Q: How does a small protein cover greasy side chains while also satisfying the hydrogen bonds of exposed strand edges? That is the problem at this site on a SpoVT-AbrB domain-containing protein from Candidatus Saccharibacteria.

The target is: MTFHKHIQLMGTVTVGPKGQVVIPVEVREGMGITPGDKLIALYFDEKKSVAFITEQQAQEYVEKMGDQFTAMKQTLRRAGK

The starting minibinder, 69 residues long, is: SLIELLYRLLDLIQELEKASEEEKPEIEKEIEKVMDEIAEQAKKDNISIPLIFPMNGQLWAMYIRPKNQ

This is the structural model for those sequences.
């Protein structure tokens, strides 16, 4: 895996005792997130992988994908904005 | 879509893990192509994505950023 100008490999992450991971500081700064902010986790089950996006990005993305994300839109509504 | 491209990338990473040395160059080329597509789509969508994925028995983080951040 090599660096791309807009895609960076950040190294390995360690899962803590309560299932927590530390989002690297460069990522937190780039996304503009601070303690207490909410992220939406997108789980890729067959790939055992997870992506995180902000609530605003999730809402915008679901709107672009239309009906394909009907279940996700309902999940976002139940979880709040 | 960006989600479909991420799925494709993750699929290619799994293929690379299983690949013989003869197969790796072609898979790596396809990975580079998909990474270019992801970067373009992320710029269009103005979205930054940390992605956590398993590779070679370890858990890795990758950061996808839009243009001009």

A: The binder pairs two strands with the target's backbone. Its first helix lies against target Phe44 and Lys47, and its second against target His4, His6 and Ile7. Every structure and binding verdict here is computed, not measured.

Q: With that design as the current lead, does Y63F make the association less stable?

A: No, predicted stability is about the same, so the lead stays. Either ring in the second strand touches target Met10, Val27 and Met31, with the backbone bonded to target Gln8. Phenylalanine adds target Gly30, while binder Ile13 leaves target Met1. The hydroxyl seems dispensable here.

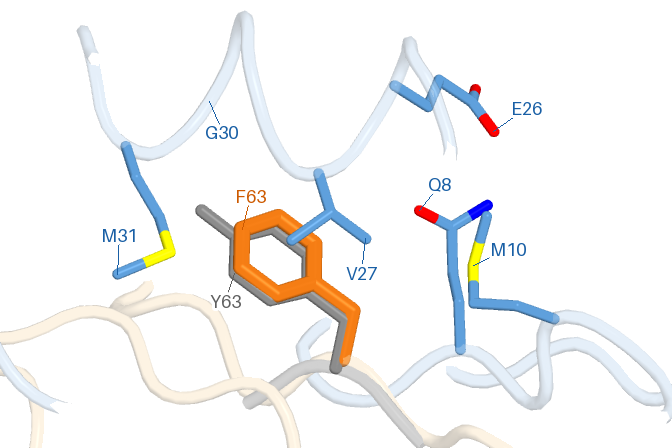
Y63F, with the old side chain gray, the new one orange, and target residues including Met10, Val27 and Met31 blue. Dashes in these pictures mark polar contacts in a single prediction; some don't hold up in repeat predictions, and the text doesn't count them.

Q: Would S1T/R65V make the binder better?

A: Probably not; it looks worse. Both are loop positions: binder Ser1 only grazes target Tyr61, while Arg65 rests on target His6 and bonds to its backbone. The variant has no reliable modelled placement, and neither mutation can be singled out.

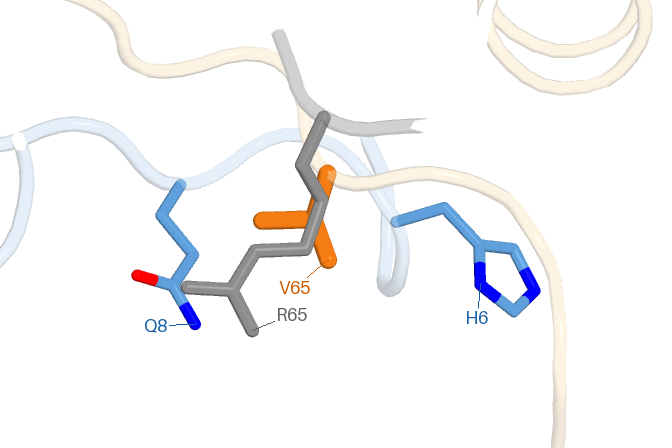
R65V beside target His6 and Gln8.

Q: How would you characterise the effect of M35L on binding?

A: Unfavourable: predicted binding suffers. Binder Met35, in the second helix, nestles against target His4 and Ile7. Leucine's contacts are uncertain, but a branched chain may fit less well than flexible methionine.

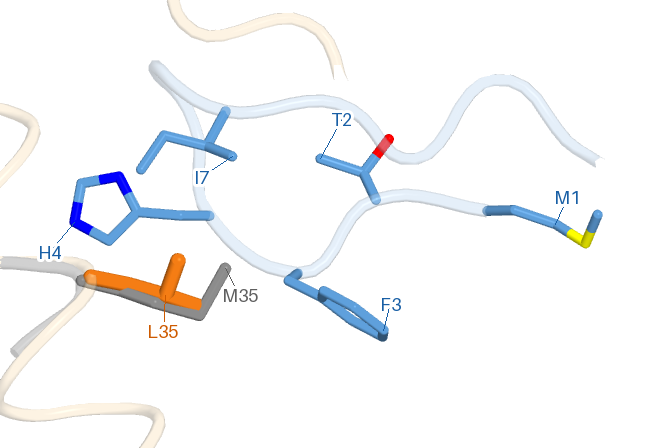
M35L near target His4 and Ile7.

Q: Which direction does affinity move with I52V/M62I?

A: Downward, in the prediction. In the lead's strands, Ile52 pairs with the backbone of target Val50, and Met62 touches target Met1 and Ile7. Both stay hydrophobic, so shape may matter, though no dependable structure shows how.

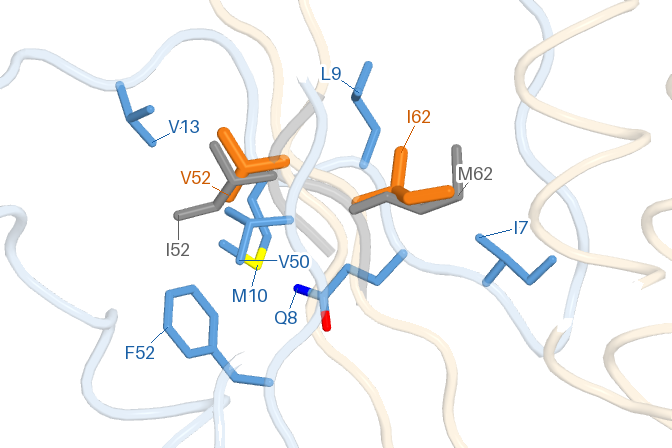
I52V/M62I among target residues including Ile7, Val50 and Phe52.

Q: If the current lead acquires L6V, where would binding move?

A: Probably nowhere; the prediction stays flat, and the mutation is not kept. Valine in the first helix still reaches target Phe44 as leucine does, although binder Ile13 loses target Met1. A slightly smaller hydrophobe seems sufficient.

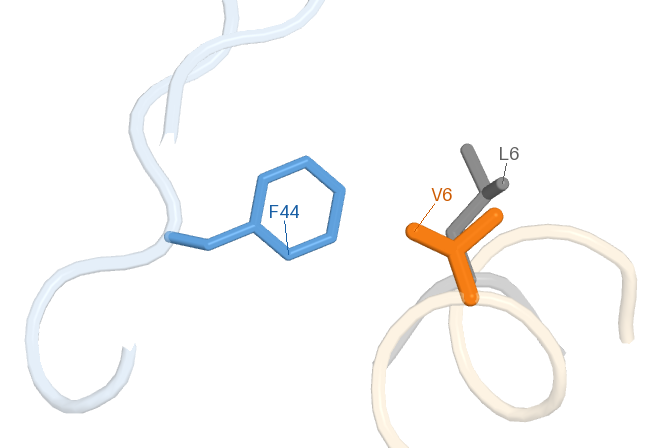
L6V beside target Phe44.

Q: Does Y7E/I47L make the association less stable?

A: Yes, it is predicted to be less stable. Binder Tyr7 covers target Phe44 and Lys47, and the binder's loop residue Ile47 meets target Ile53 and Gln57. Swapping a ring for a charge beside phenylalanine could be costly, but the new arrangement is unclear and either mutation may contribute.

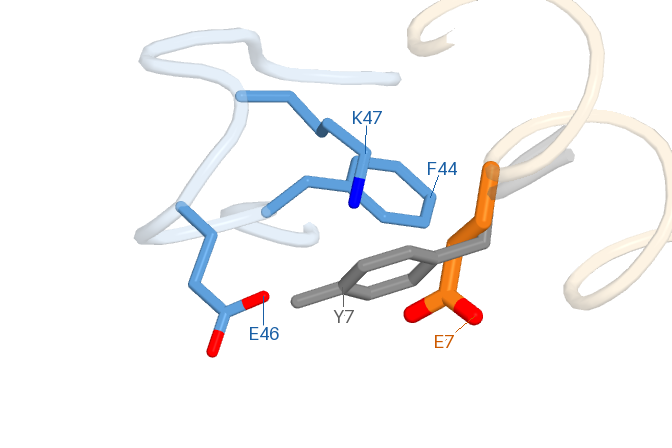
Y7E with target Phe44, Glu46 and Lys47.

Q: Would Y63V/P66T improve the binder?

A: Probably not; it is modelled as worse, with no trustworthy placement. Binder Tyr63 spans target Met10, Val27 and Met31, whereas Pro66, in the following loop, just brushes target His6. Valine may be too short for that patch, though losing proline's rigidity could also matter.

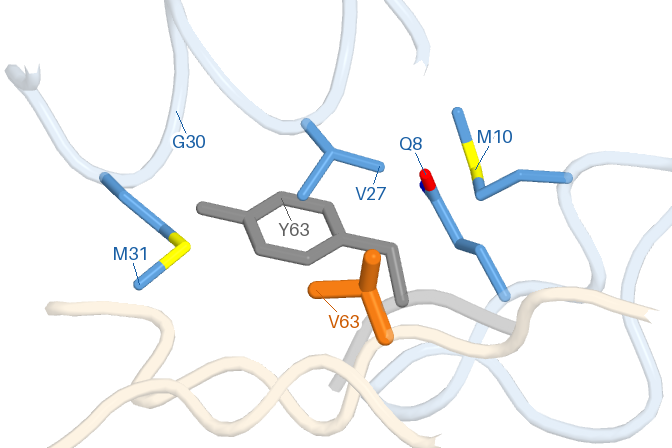
Y63V near target Met10, Val27 and Met31.

Q: What is the effect of A39L/L59A on binding?

A: Unfavourable: binding is expected to suffer. Binder Ala39 sits against target His6 from the second helix, and binder Leu59 pairs its strand backbone with target Val13. Crowding at one site or lost bulk at the other is plausible, but the new contacts are unknown.

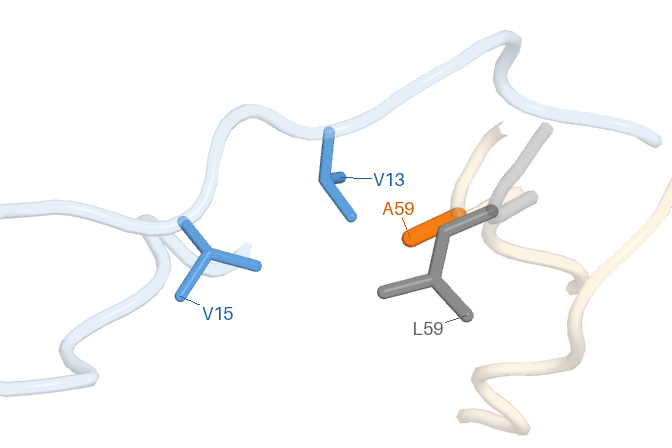
L59A with target Val13 and Val15.

Q: Which way does affinity go with L10V?

A: Sharply downward, by prediction. Binder Leu10 reaches from the first helix to target Phe44, Lys47 and Ser49. The variant cannot be placed with confidence, but valine is shorter and less suited to helices, and either property could undermine this contact.

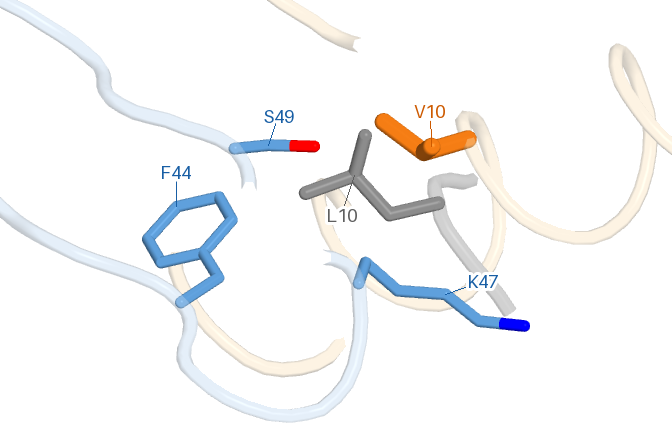
L10V with target Phe44, Lys47 and Ser49.

Q: Suppose the lead acquires P54V. Where would binding move?

A: Far downward, the prediction says. Binder Pro54, in the first strand, leans on target Lys48. Valine's position is unresolved; one inference is that proline's ring holds the backbone in a shape the interface needs.

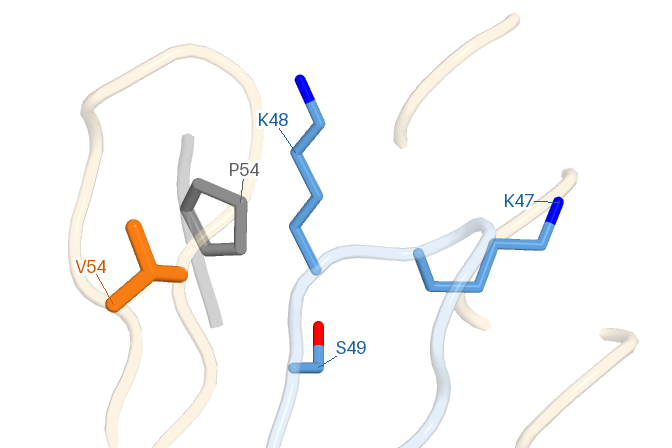
P54V laid onto the earlier design's pose, with target Lys47, Lys48 and Ser49.

Q: Does L51A/I52Q make the association less stable?

A: Yes, it is predicted to be much less stable. In the lead's first strand, Leu51 touches target Ala51 and Ile52 bonds to the backbone of target Val50. Shrinking one and making the other polar may strip away hydrophobic support, though no reliable structure confirms this.

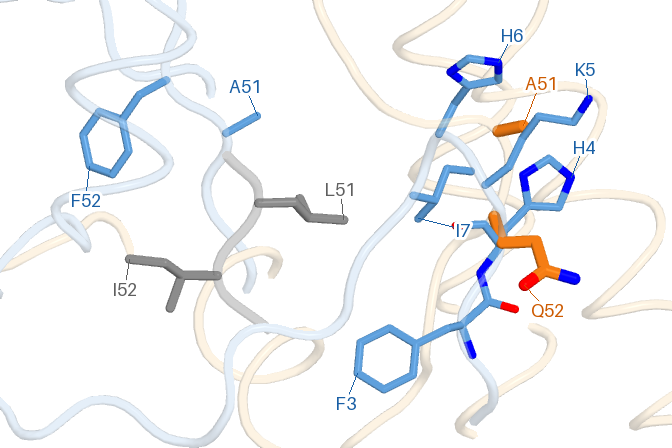
L51A/I52Q laid onto the earlier design's pose, with target residues including Ile7, Ala51 and Phe52.

Q: Would Q58F/Q69S make the binder better?

A: Probably not; the prediction is worse. Binder Gln58, in the second strand, lies on target Thr12, while the binder's terminal Gln69 has no lasting partner. The variant's geometry is uncertain, and these contacts do not explain the decline.

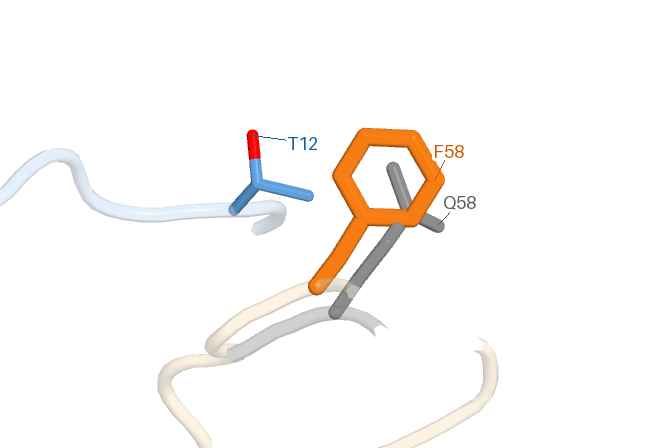
Q58F beside target Thr12.

Q: How would you characterise the effect of S48K?

A: Strongly favourable: predicted binding improves greatly, and this variant becomes the current lead. Serine in this binder loop only skims the target. Lysine lies along target Met31 and donates a hydrogen bond to the backbone of target Gly30, while its own backbone bonds to target Gln57. Its long hydrocarbon stem and polar tip appear to suit a greasy surface beside a carbonyl.

Elsewhere, binder Tyr7 and Arg65 gain bonds to the backbones of target Asp45 and Lys5, respectively, and binder Leu51 meets target Phe44.

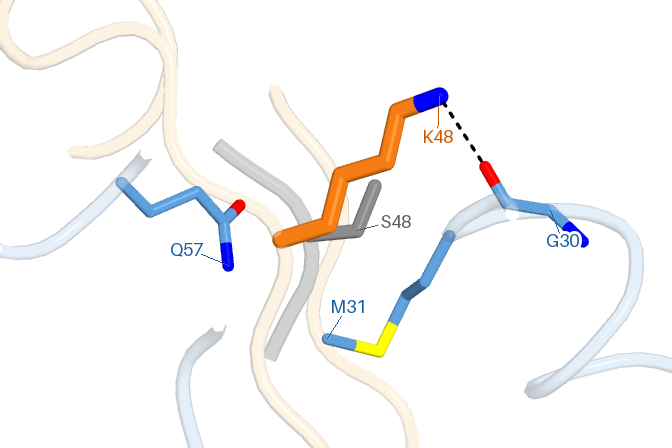
S48K with target Gly30, Met31 and Gln57.

Q: Which direction does affinity move with P50L/W60Y?

A: Far upward, in the prediction, so both mutations join S48K in the current lead. In the first strand, binder Leu50 keeps proline's contacts with target Val27 and Phe52, including the backbone bond, but trades target Met31 for Ile23. In the second, binder Tyr60 covers target Leu9, Gly11 and Thr12 just as tryptophan does.

Binder Ile3 also gains target Leu42, and binder Tyr63 gains target Gly30, while binder Tyr7, Ile13 and Ala39 lose target Asp45, Met1 and His6, respectively. Leucine may fill the hydrophobic patch better, but the credit belongs to the pair.

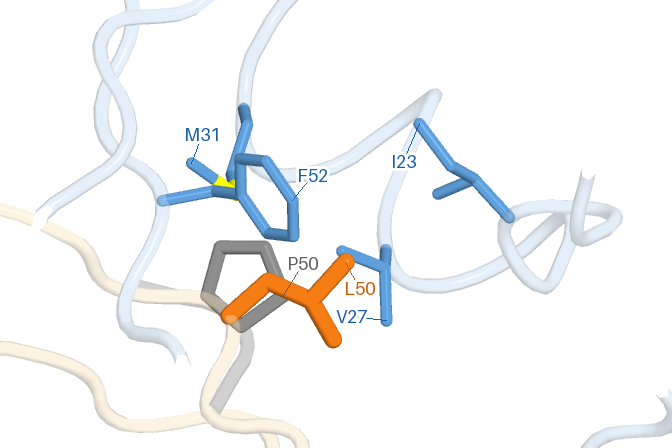
P50L with target Ile23, Val27, Met31 and Phe52.

Q: If this lead acquires L10W, where would binding move?

A: Probably nowhere; predicted binding is about level, and the lead stays. Tryptophan keeps leucine's partners, target Phe44, Lys47 and Ser49. Contacts appear at target His4, His6 and Val13, but binder Ile3 and Leu6 lose target Phe44, and Ile3 also loses target Leu42. Extra bulk seems tolerated here, with gains perhaps offsetting losses.

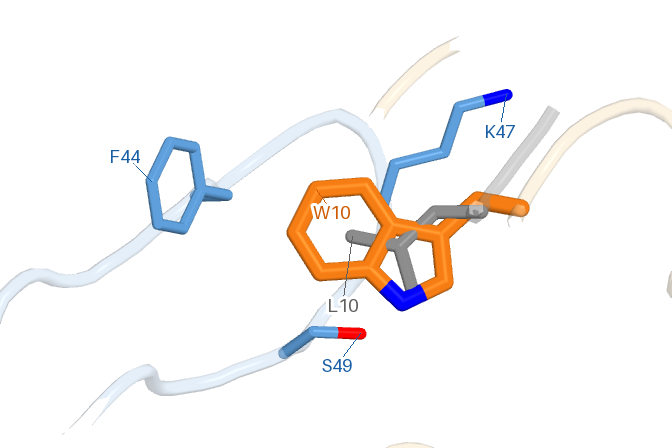
L10W with target Phe44, Lys47 and Ser49.

Q: Does P66Q make the association less stable?

A: Yes, computed stability falls. Either loop residue hardly reaches target His6. Binder Ala39 regains that histidine and binder Ile3 loses target Leu42, which does not clearly explain the result. Proline may help by restraining the loop.

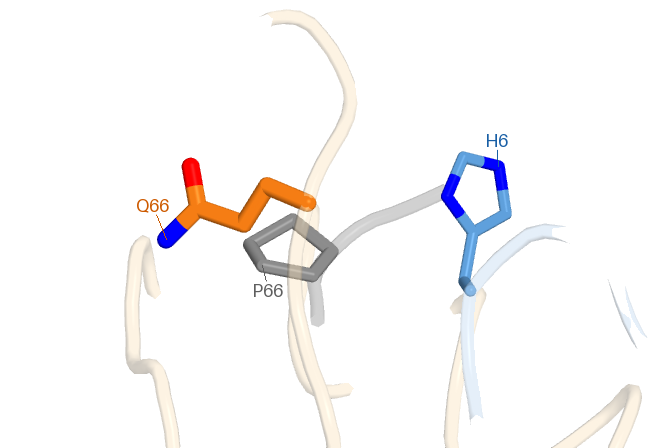
P66Q beside target His6.

Q: Would L6A/K48M make the binder better?

A: Probably not; it is predicted to be far worse. Binder Ala6 nearly loses touch with target Phe44. Binder Met48 keeps target Met31 and Gln57 but cannot donate lysine's hydrogen bond to target Gly30. Contacts with target Tyr61 and Lys64 also vanish, and those around target His6 rearrange. Either mutation could be responsible.

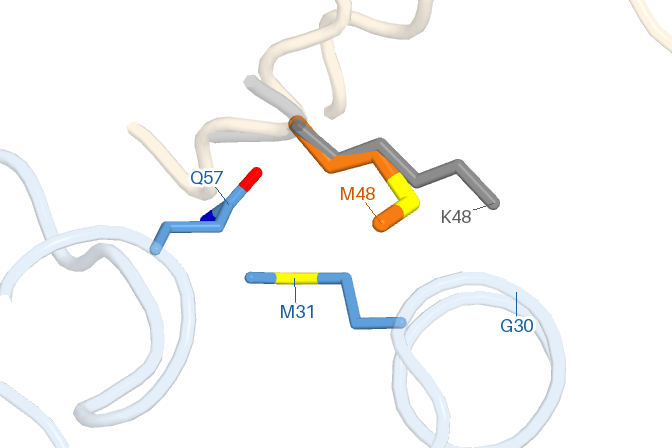
K48M with target Gly30, Met31 and Gln57.

Q: What is the effect of K44R/Y63T on binding?

A: Strongly unfavourable: modelled binding suffers badly. In the second helix, binder Arg44 preserves lysine's backbone bond to target Lys64. Binder Thr63 keeps target Gln8, Met10 and Val27 but loses tyrosine's packing against target Gly30 and Met31, and its hydrogen bond to Gly30. Some contacts with target Leu42, Val13 and Lys5 also go. The missing ring is a likely cause, though it is not isolated.

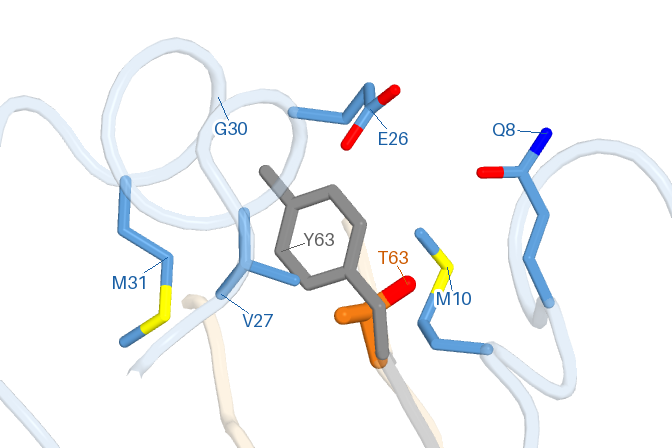
Y63T near target Met10, Val27, Gly30 and Met31.

Q: Which design comes out best overall?

A: The one carrying S48K/P50L/W60Y, which has a confidently modelled interface and is predicted to bind far better than the start.

Its sequence is: SLIELLYRLLDLIQELEKASEEEKPEIEKEIEKVMDEIAEQAKKDNIKILLIFPMNGQLYAMYIRPKNQ

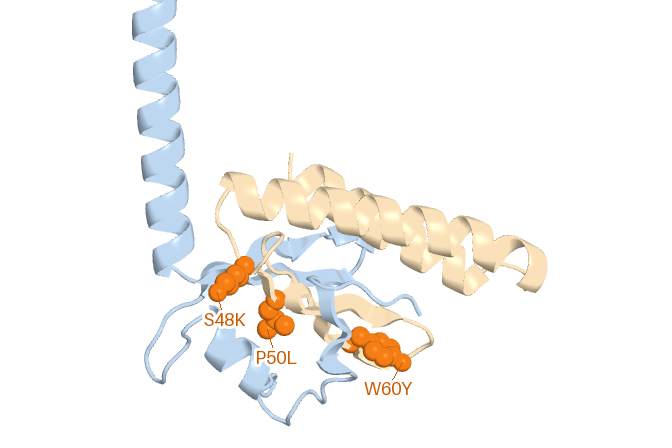
The whole final complex, with the target pale blue, the binder pale orange and side chains that differ from the start as orange spheres.

Q: What does this target want from a binder?

A: The predictions favour backbone pairing surrounded by well-fitted hydrophobic side chains. Binder Leu50 and Ile52 pair with target Phe52 and Val50, while binder positions 59, 61, 63 and 65 pair along the stretch from target Val13 back to His6.

On the binder, they favour lysine at 48, long enough to cross target Met31 and bond to target Gly30, and leucine at 50 together with tyrosine at 60. Position 63 appears to suit an aromatic ring. Against target Phe44, binder position 10 accepts leucine or tryptophan, and position 6 leucine or valine. Nearby, binder Asp11 and Gln14 give target Lys47 a salt bridge and a hydrogen bond.

The predictions argue against valine at binder positions 10 or 54, leucine at 35 and glutamine at 66. Less certainly, because the mutations come in pairs, they discourage removing the rings at 7 and 63, the hydrophobic bulk at 51 and 52, or the amine at 48.